# Residue replacements in a nanobody against a ParE-like toxin

The target is a type II toxin-antitoxin system ParE-like toxin domain-containing protein from Lactobacillaceae.

Target sequence: MLKYVKKIKNRELKKLFTTAIYEDIANDPEIGEEKVGDLAGYRVLGFKYADTSYRVAYIITEDVIVVVILAGPHENFYRDLKSINRKSKS

Starting nanobody, numbered sequentially along the chain: EVQLVESGGGLVQPGGSLTLSCAASGFTFSDNIMAWYRQAPGKKRELVAFILPNGDTRYMDSVKGRFTISRDNAKNSVYLQMNSLRAEDTAVYYCAAILIREGKNSWGQGTLVTVSS

The two are predicted to dock like this:
Amino acid sequence: MLKYVKKIKNRELKKLFTTAIYEDIANDPEIGEEKVGDLAGYRVLGFKYADTSYRVAYIITEDVIVVVILAGPHENFYRDLKSINRKSKS
Amino acid sequence: EVQLVESGGGLVQPGGSLTLSCAASGFTFSDNIMAWYRQAPGKKRELVAFILPNGDTRYMDSVKGRFTISRDNAKNSVYLQMNSLRAEDTAVYYCAAILIREGKNSWGQGTLVTVSS
């Protein structure tokens, strides 16, 4: 994740992210919207704070391990998430 | 069908280095997250590191700075460079493909790494 969340200075926003990751998703991994198309297999949970939408993207693995892939504001979130799926040059 | 074949395990002294390799076939390698897990005797299998299709990496805290995961999409291979090895790194290491669309992993047979003086 988790550098983005660690760097958040706003205490309320940071609490919203940690609640989403460590309580909402952890206790109910299916809570996030299942994505399709280029993002099939990812789930995304969103929330709003101070007129800005934020998103957490994650996957559920076989070992019941929730792996948070991306967290951040909605601006460019899906572009950034799709770039994770683009193959590297090597 | 998915096949993952690990190699490079062995006996190494504390402070030493070892490189694990994993050759993959039977799936679109470049589209999937690749990972290394390990399982020490009497312990649960744990995620060590993973690498995203775009090359971004993640590590468990205890190996961060010592281990480096990498991938070569042209060779359908993933690697784990292990430096500054400790006795606690002794385990069977498994290559895994995290098949995101299927919500499950595919596993290799494992390769044993023993760190002992």

All structures and outcomes here are computed predictions, not measurements.

## Step 1: G103N

Q: What does G103N do to binding?

A: Nothing notable; predicted binding holds steady. In the binder's CDR3, Gly103 grazes target Ile60, Thr61 and Glu62, and asparagine likewise only brushes the surface. The starting design remains the parent, the running best on which each replacement is made.

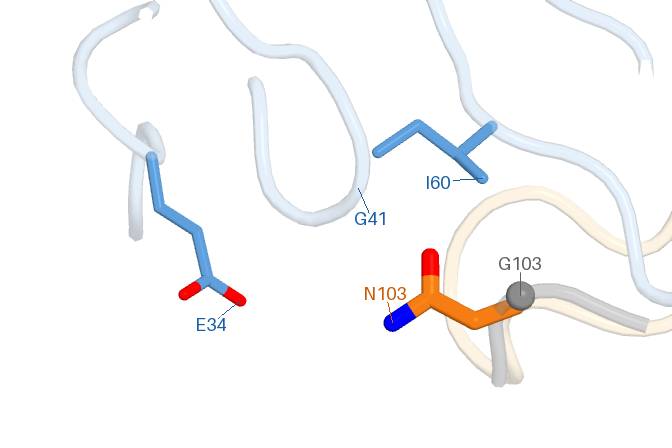
G103N near target Glu34, Gly41 and Ile60, with the old residue gray, the new orange and the target's residues blue. In every panel, a dashed line is a polar contact in that particular model; the description keeps to bonds found in a majority of the models.

## Step 2: S30G and P53E

Q: Is binding diminished in the S30G/P53E variant?

A: Yes, it is predicted to be. In the parent, CDR1 Ser30 rests against target Lys87, while CDR2 Pro53 meets target Ile84 and Asn85 and pairs backbones with Ser88. The variant cannot be placed reliably, and neither replacement can be blamed alone.

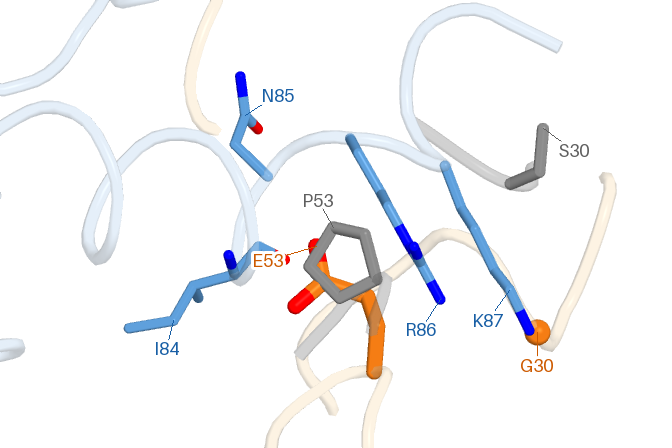
S30G and P53E beside target Ile84, Asn85 and Lys87.

## Step 3: N54D and R101A

Q: Verdict on N54D with R101A?

A: Detrimental, by prediction. The parent's CDR2 Asn54 touches target Ile84 and shares a backbone hydrogen bond with Arg86; its CDR3 Arg101 lies against target Ala40. Both replacements make the binder more negative, but without a dependable pose the cause stays open.

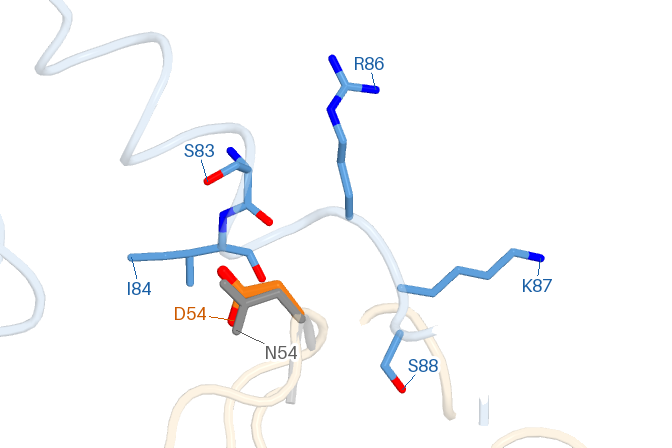
N54D overlaid on the parent's pose, near target Ser83, Ile84 and Arg86.

## Step 4: P53Y

Q: What does P53Y do to binding?

A: It weakens predicted binding, and no convincing pose emerges. Proline restricts the backbone, so it may hold CDR2 in shape for pairing with target Ser88 in a way tyrosine cannot.

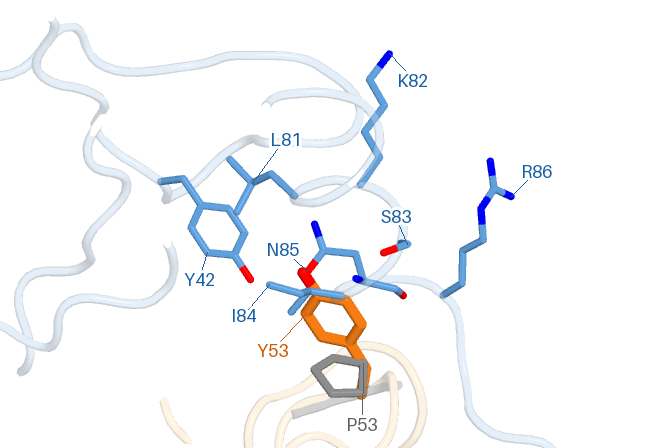
P53Y overlaid on the parent's pose, near target Ile84, Asn85 and Arg86.

## Step 5: N54L

Q: Is binding diminished in the N54L variant?

A: Yes, modelled binding is diminished. Leucine is close to asparagine in size but lacks its amide, which may be needed beside the target backbone around Ile84. The variant's placement is too uncertain to confirm this.

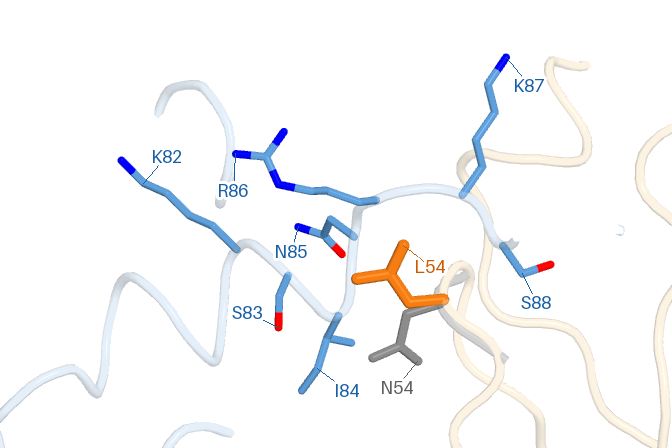
N54L overlaid on the parent's pose, near target Ser83, Ile84 and Arg86.

## Step 6: F50M and N105D

Q: Verdict on F50M with N105D?

A: Highly beneficial in the prediction, and both enter the parent. In CDR2, Met50 covers target Val67, as phenylalanine did. In CDR3, Asn105 used its backbone to bond with target Glu62; Asp105 nestles against target Thr61 and Asp63, hydrogen-bonding to Thr61 and the backbone of Glu62 and Asp63.

A carboxylate suits hydroxyl and backbone NH donors, which may outweigh repulsion from target Asp63. Elsewhere, binder Asp31 and Asp61 gain salt bridges to target Lys87 and Lys6, respectively, while binder Lys64 nears the like-charged target Lys3. The credit cannot be divided between the replacements.

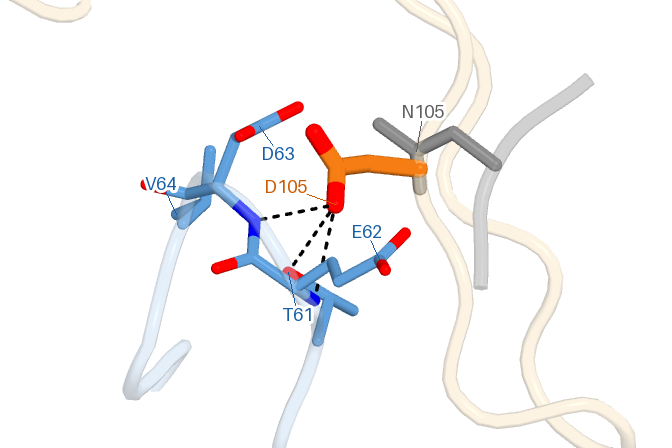
N105D beside target Thr61, Glu62, Asp63 and Val64.

## Step 7: N54T and R58G

Q: What do N54T and R58G do to binding?

A: They weaken computed binding. In this parent's CDR2, Asn54 hydrogen-bonds to the target backbone at Ser83, Ile84 and Arg86, and Arg58 does so at Ile69. Thr54 keeps no consistent contact, and Gly58 only skims target Leu81. The binder shifts, losing contacts with target Lys87 and Val67, so either original residue, or both, may anchor it.

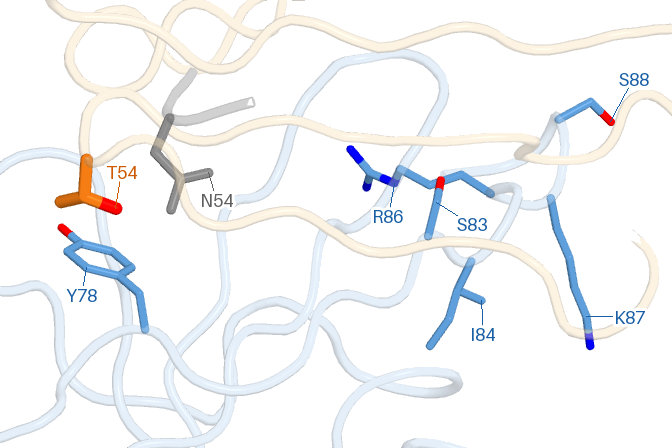
N54T near target Ser83, Ile84 and Arg86.

## Step 8: I98L and I100R

Q: Is binding diminished in the I98L/I100R variant?

A: Yes, it is expected to fall. The CDR3 isoleucines together cover target Gly41, Tyr42, Ile59 and Val67. Leu98 keeps target Ile59 but loses Val67. Arg100 stays against target Tyr42 and Ile59 and bonds to the backbone of Ala40, which binder Arg101 no longer touches. A charge may suit this largely nonpolar patch poorly, though neither replacement is tested alone.

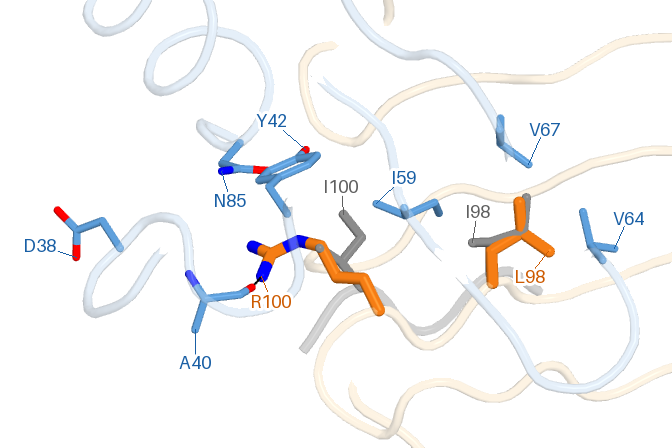
I98L and I100R with target Ala40, Tyr42, Ile59 and Val67.

## Step 9: G103N

Q: Verdict on G103N, now alongside Met50 and Asp105?

A: Beneficial, by prediction, and it is carried forward. Where glycine made only glancing contact, Asn103 hydrogen-bonds to the backbone of target Gly41. The same replacement was neutral in step 1; perhaps the intervening changes seat CDR3 so that the amide can reach.

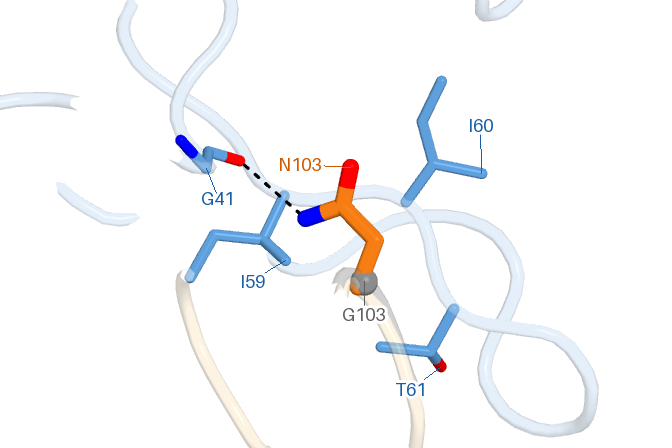
G103N with target Gly41, Ile59, Ile60 and Thr61.

## Step 10: S30R

Q: What does S30R do to binding?

A: It greatly weakens predicted binding. Arg30 touches target Lys87, as serine did, but brings a positive charge to a basic stretch. That may unsettle nearby CDR2: binder Asn54 loses its backbone bond with target Arg86. A bond gained between binder Asp105 and the backbone of target Glu62 evidently does not compensate.

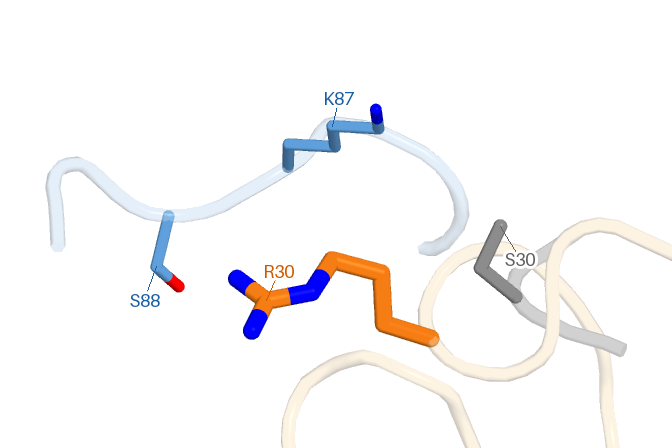
S30R beside target Lys87 and Ser88.

## Step 11: D105K

Q: Is binding diminished in the D105K variant?

A: Yes, sharply in the prediction. The parent's Asp105 hydrogen-bonds to target Thr61 and the backbone of Asp63 and Val64. Lysine might seem a natural partner for this acidic loop, yet it yields no reliable pose, plausibly because its side chain cannot accept hydrogen bonds.

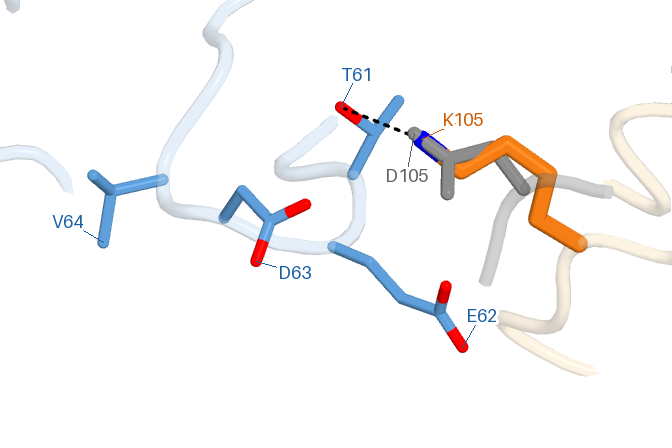
D105K beside target Thr61, Glu62, Asp63 and Val64.

## Step 12: N103K

Q: Verdict on N103K?

A: Detrimental, as modelled. Lys103 forms a salt bridge with target Glu34 and still touches Gly41, but gives up the hydrogen bond there. Binder Arg58 also loses its bond to target Ile69, and binder Met50 moves from target Val67 to Val66. The new charge pair seems not to repay these changes.

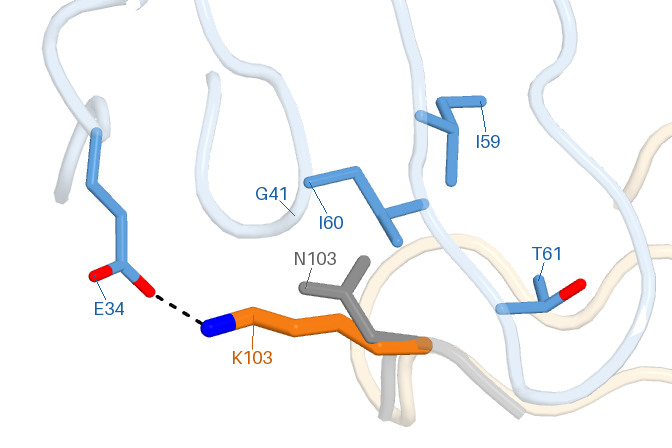
N103K with target Glu34, Gly41 and Ile60.

## Step 13: N54D and R101A

Q: What do N54D and R101A do to binding in the current parent?

A: They weaken predicted binding severely, again leaving no trustworthy pose. Here Asn54 bonds to the target backbone around Ser83, and Arg101 to that of target Gly37. Neither new side chain can donate a hydrogen bond, a possible explanation, although their effects remain unseparated.

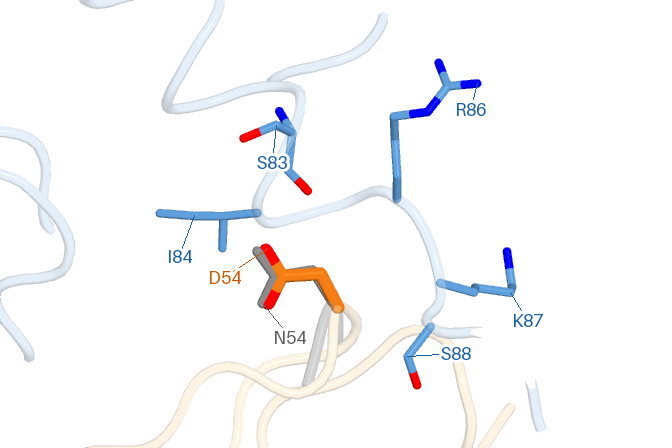
N54D overlaid on the parent's pose, near target Ser83, Ile84 and Arg86.

## Step 14: L52Y

Q: Is binding diminished in the L52Y variant?

A: Yes, computed binding drops steeply. In CDR2, Tyr52 retains leucine's contact with target Ile84 and reaches Ile69, hydrogen-bonding to its backbone. Binder Ser30 gains a bond to target Lys87, but binder Arg58 loses its own to target Ile69. The larger ring may displace the arginine, so added contacts need not mean a better fit.

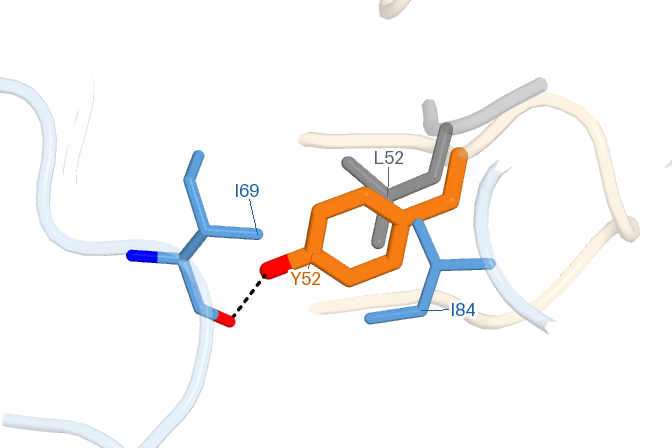
L52Y with target Ile69 and Ile84.

## Step 15: I100M

Q: Verdict on I100M?

A: Strongly detrimental, by prediction. Like isoleucine, Met100 contacts target Gly41, Tyr42 and Ile59, but the binder moves. Its Arg101 lets go of target Gly37 and Ala40, and its Asn103 loses the bond to target Gly41. Gains elsewhere, including a salt bridge from binder Arg45 to target Asp63, do not rescue it. Isoleucine's branched shape may position CDR3 better than a flexible chain does.

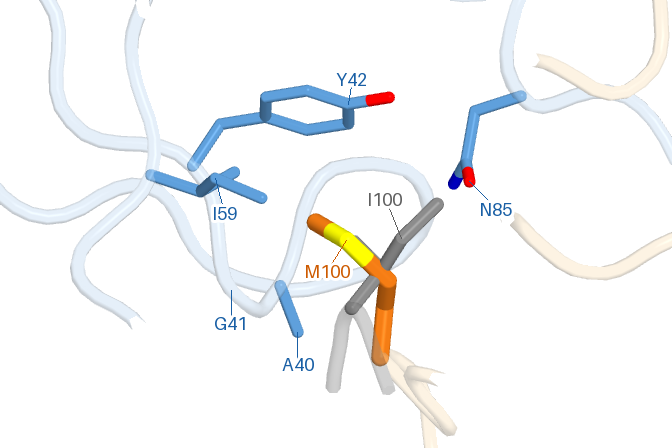
I100M with target Ala40, Gly41, Tyr42 and Ile59.

## Step 16: G55S and R101M

Q: What do G55S and R101M do to binding?

A: They greatly weaken modelled binding, and the pose becomes uncertain. Methionine cannot reproduce arginine's hydrogen bond to target Gly37. Binder Gly55 hardly meets target Ser88, but may permit a CDR2 turn that serine strains. Either replacement could be responsible.

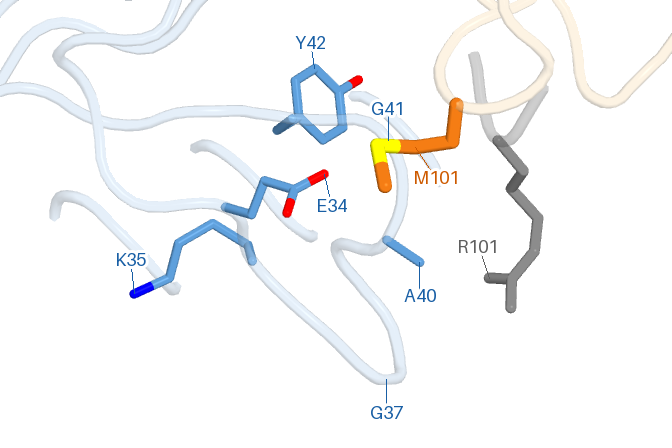
R101M overlaid on the parent's pose, near target Gly37, Ala40 and Gly41.

## Step 17: P53I

Q: Is binding diminished in the P53I variant?

A: Yes, the predicted loss is large. The parent's Pro53 sits against target Asn85 and pairs backbones with Ser88; isoleucine gives no dependable placement. As with glutamate and tyrosine, losing proline's constraint is a plausible cause.

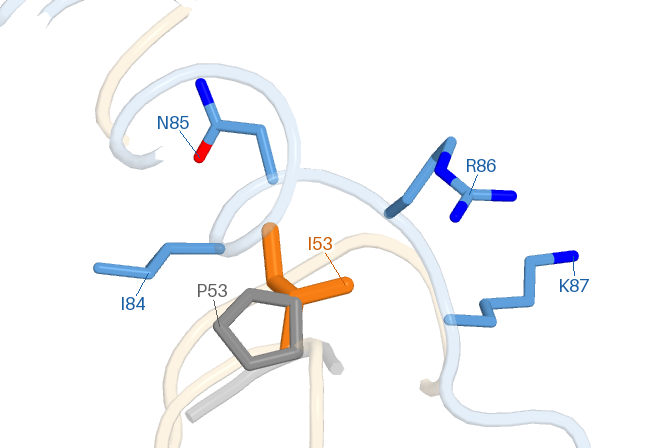
P53I beside target Ile84, Asn85, Arg86 and Lys87.

## The final design: F50M, G103N and N105D

The best design comes from step 9. It is predicted to bind far better than the start, with moderate confidence in its modelled interface.

Final sequence: EVQLVESGGGLVQPGGSLTLSCAASGFTFSDNIMAWYRQAPGKKRELVAMILPNGDTRYMDSVKGRFTISRDNAKNSVYLQMNSLRAEDTAVYYCAAILIRENKDSWGQGTLVTVSS

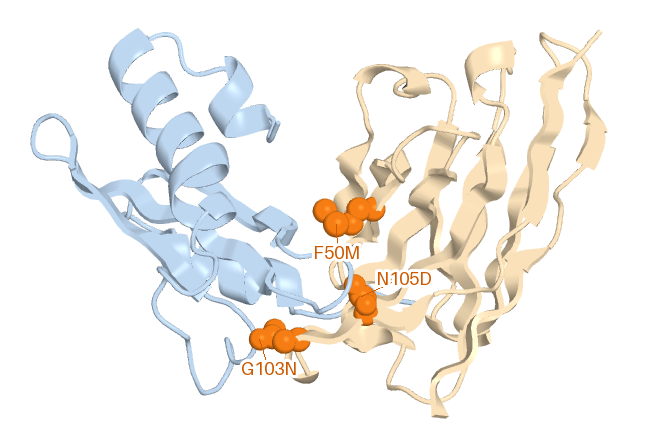
The final complex, with the target pale blue, the binder pale orange and side chains that differ from the start as orange spheres.

## What this target wants from a binder

The predictions favor polar side chains that reach the target's backbone. In CDR3, these are Asp105 at the target's Thr61–Val64 loop, Asn103 at target Gly41 and Arg101 at target Gly37. In CDR2, they are Asn54, beside a rigid Pro53, along target Ser83–Ser88, and Arg58 at target Val68 and Ile69.

They also favor well-fitted aliphatic residues: binder Ile98 and Ile100 over the target patch around Ile59, Leu52 on target Ile84, and Met50 on target Val67. Binder Asp31 and Asp61 supply charge partners for target Lys87 and Lys6. Support for binder positions 50, 58, 98 and 101 comes from paired replacements, and for 31 and 61 from contacts alone.

The predictions argue against replacing binder Pro53 or Asn54, placing positive charges at 30, 103 or 105, enlarging Leu52 to tyrosine, or putting a long, flexible chain at 100. A new contact tends to be a poor trade when it costs an existing hydrogen bond to the target's backbone.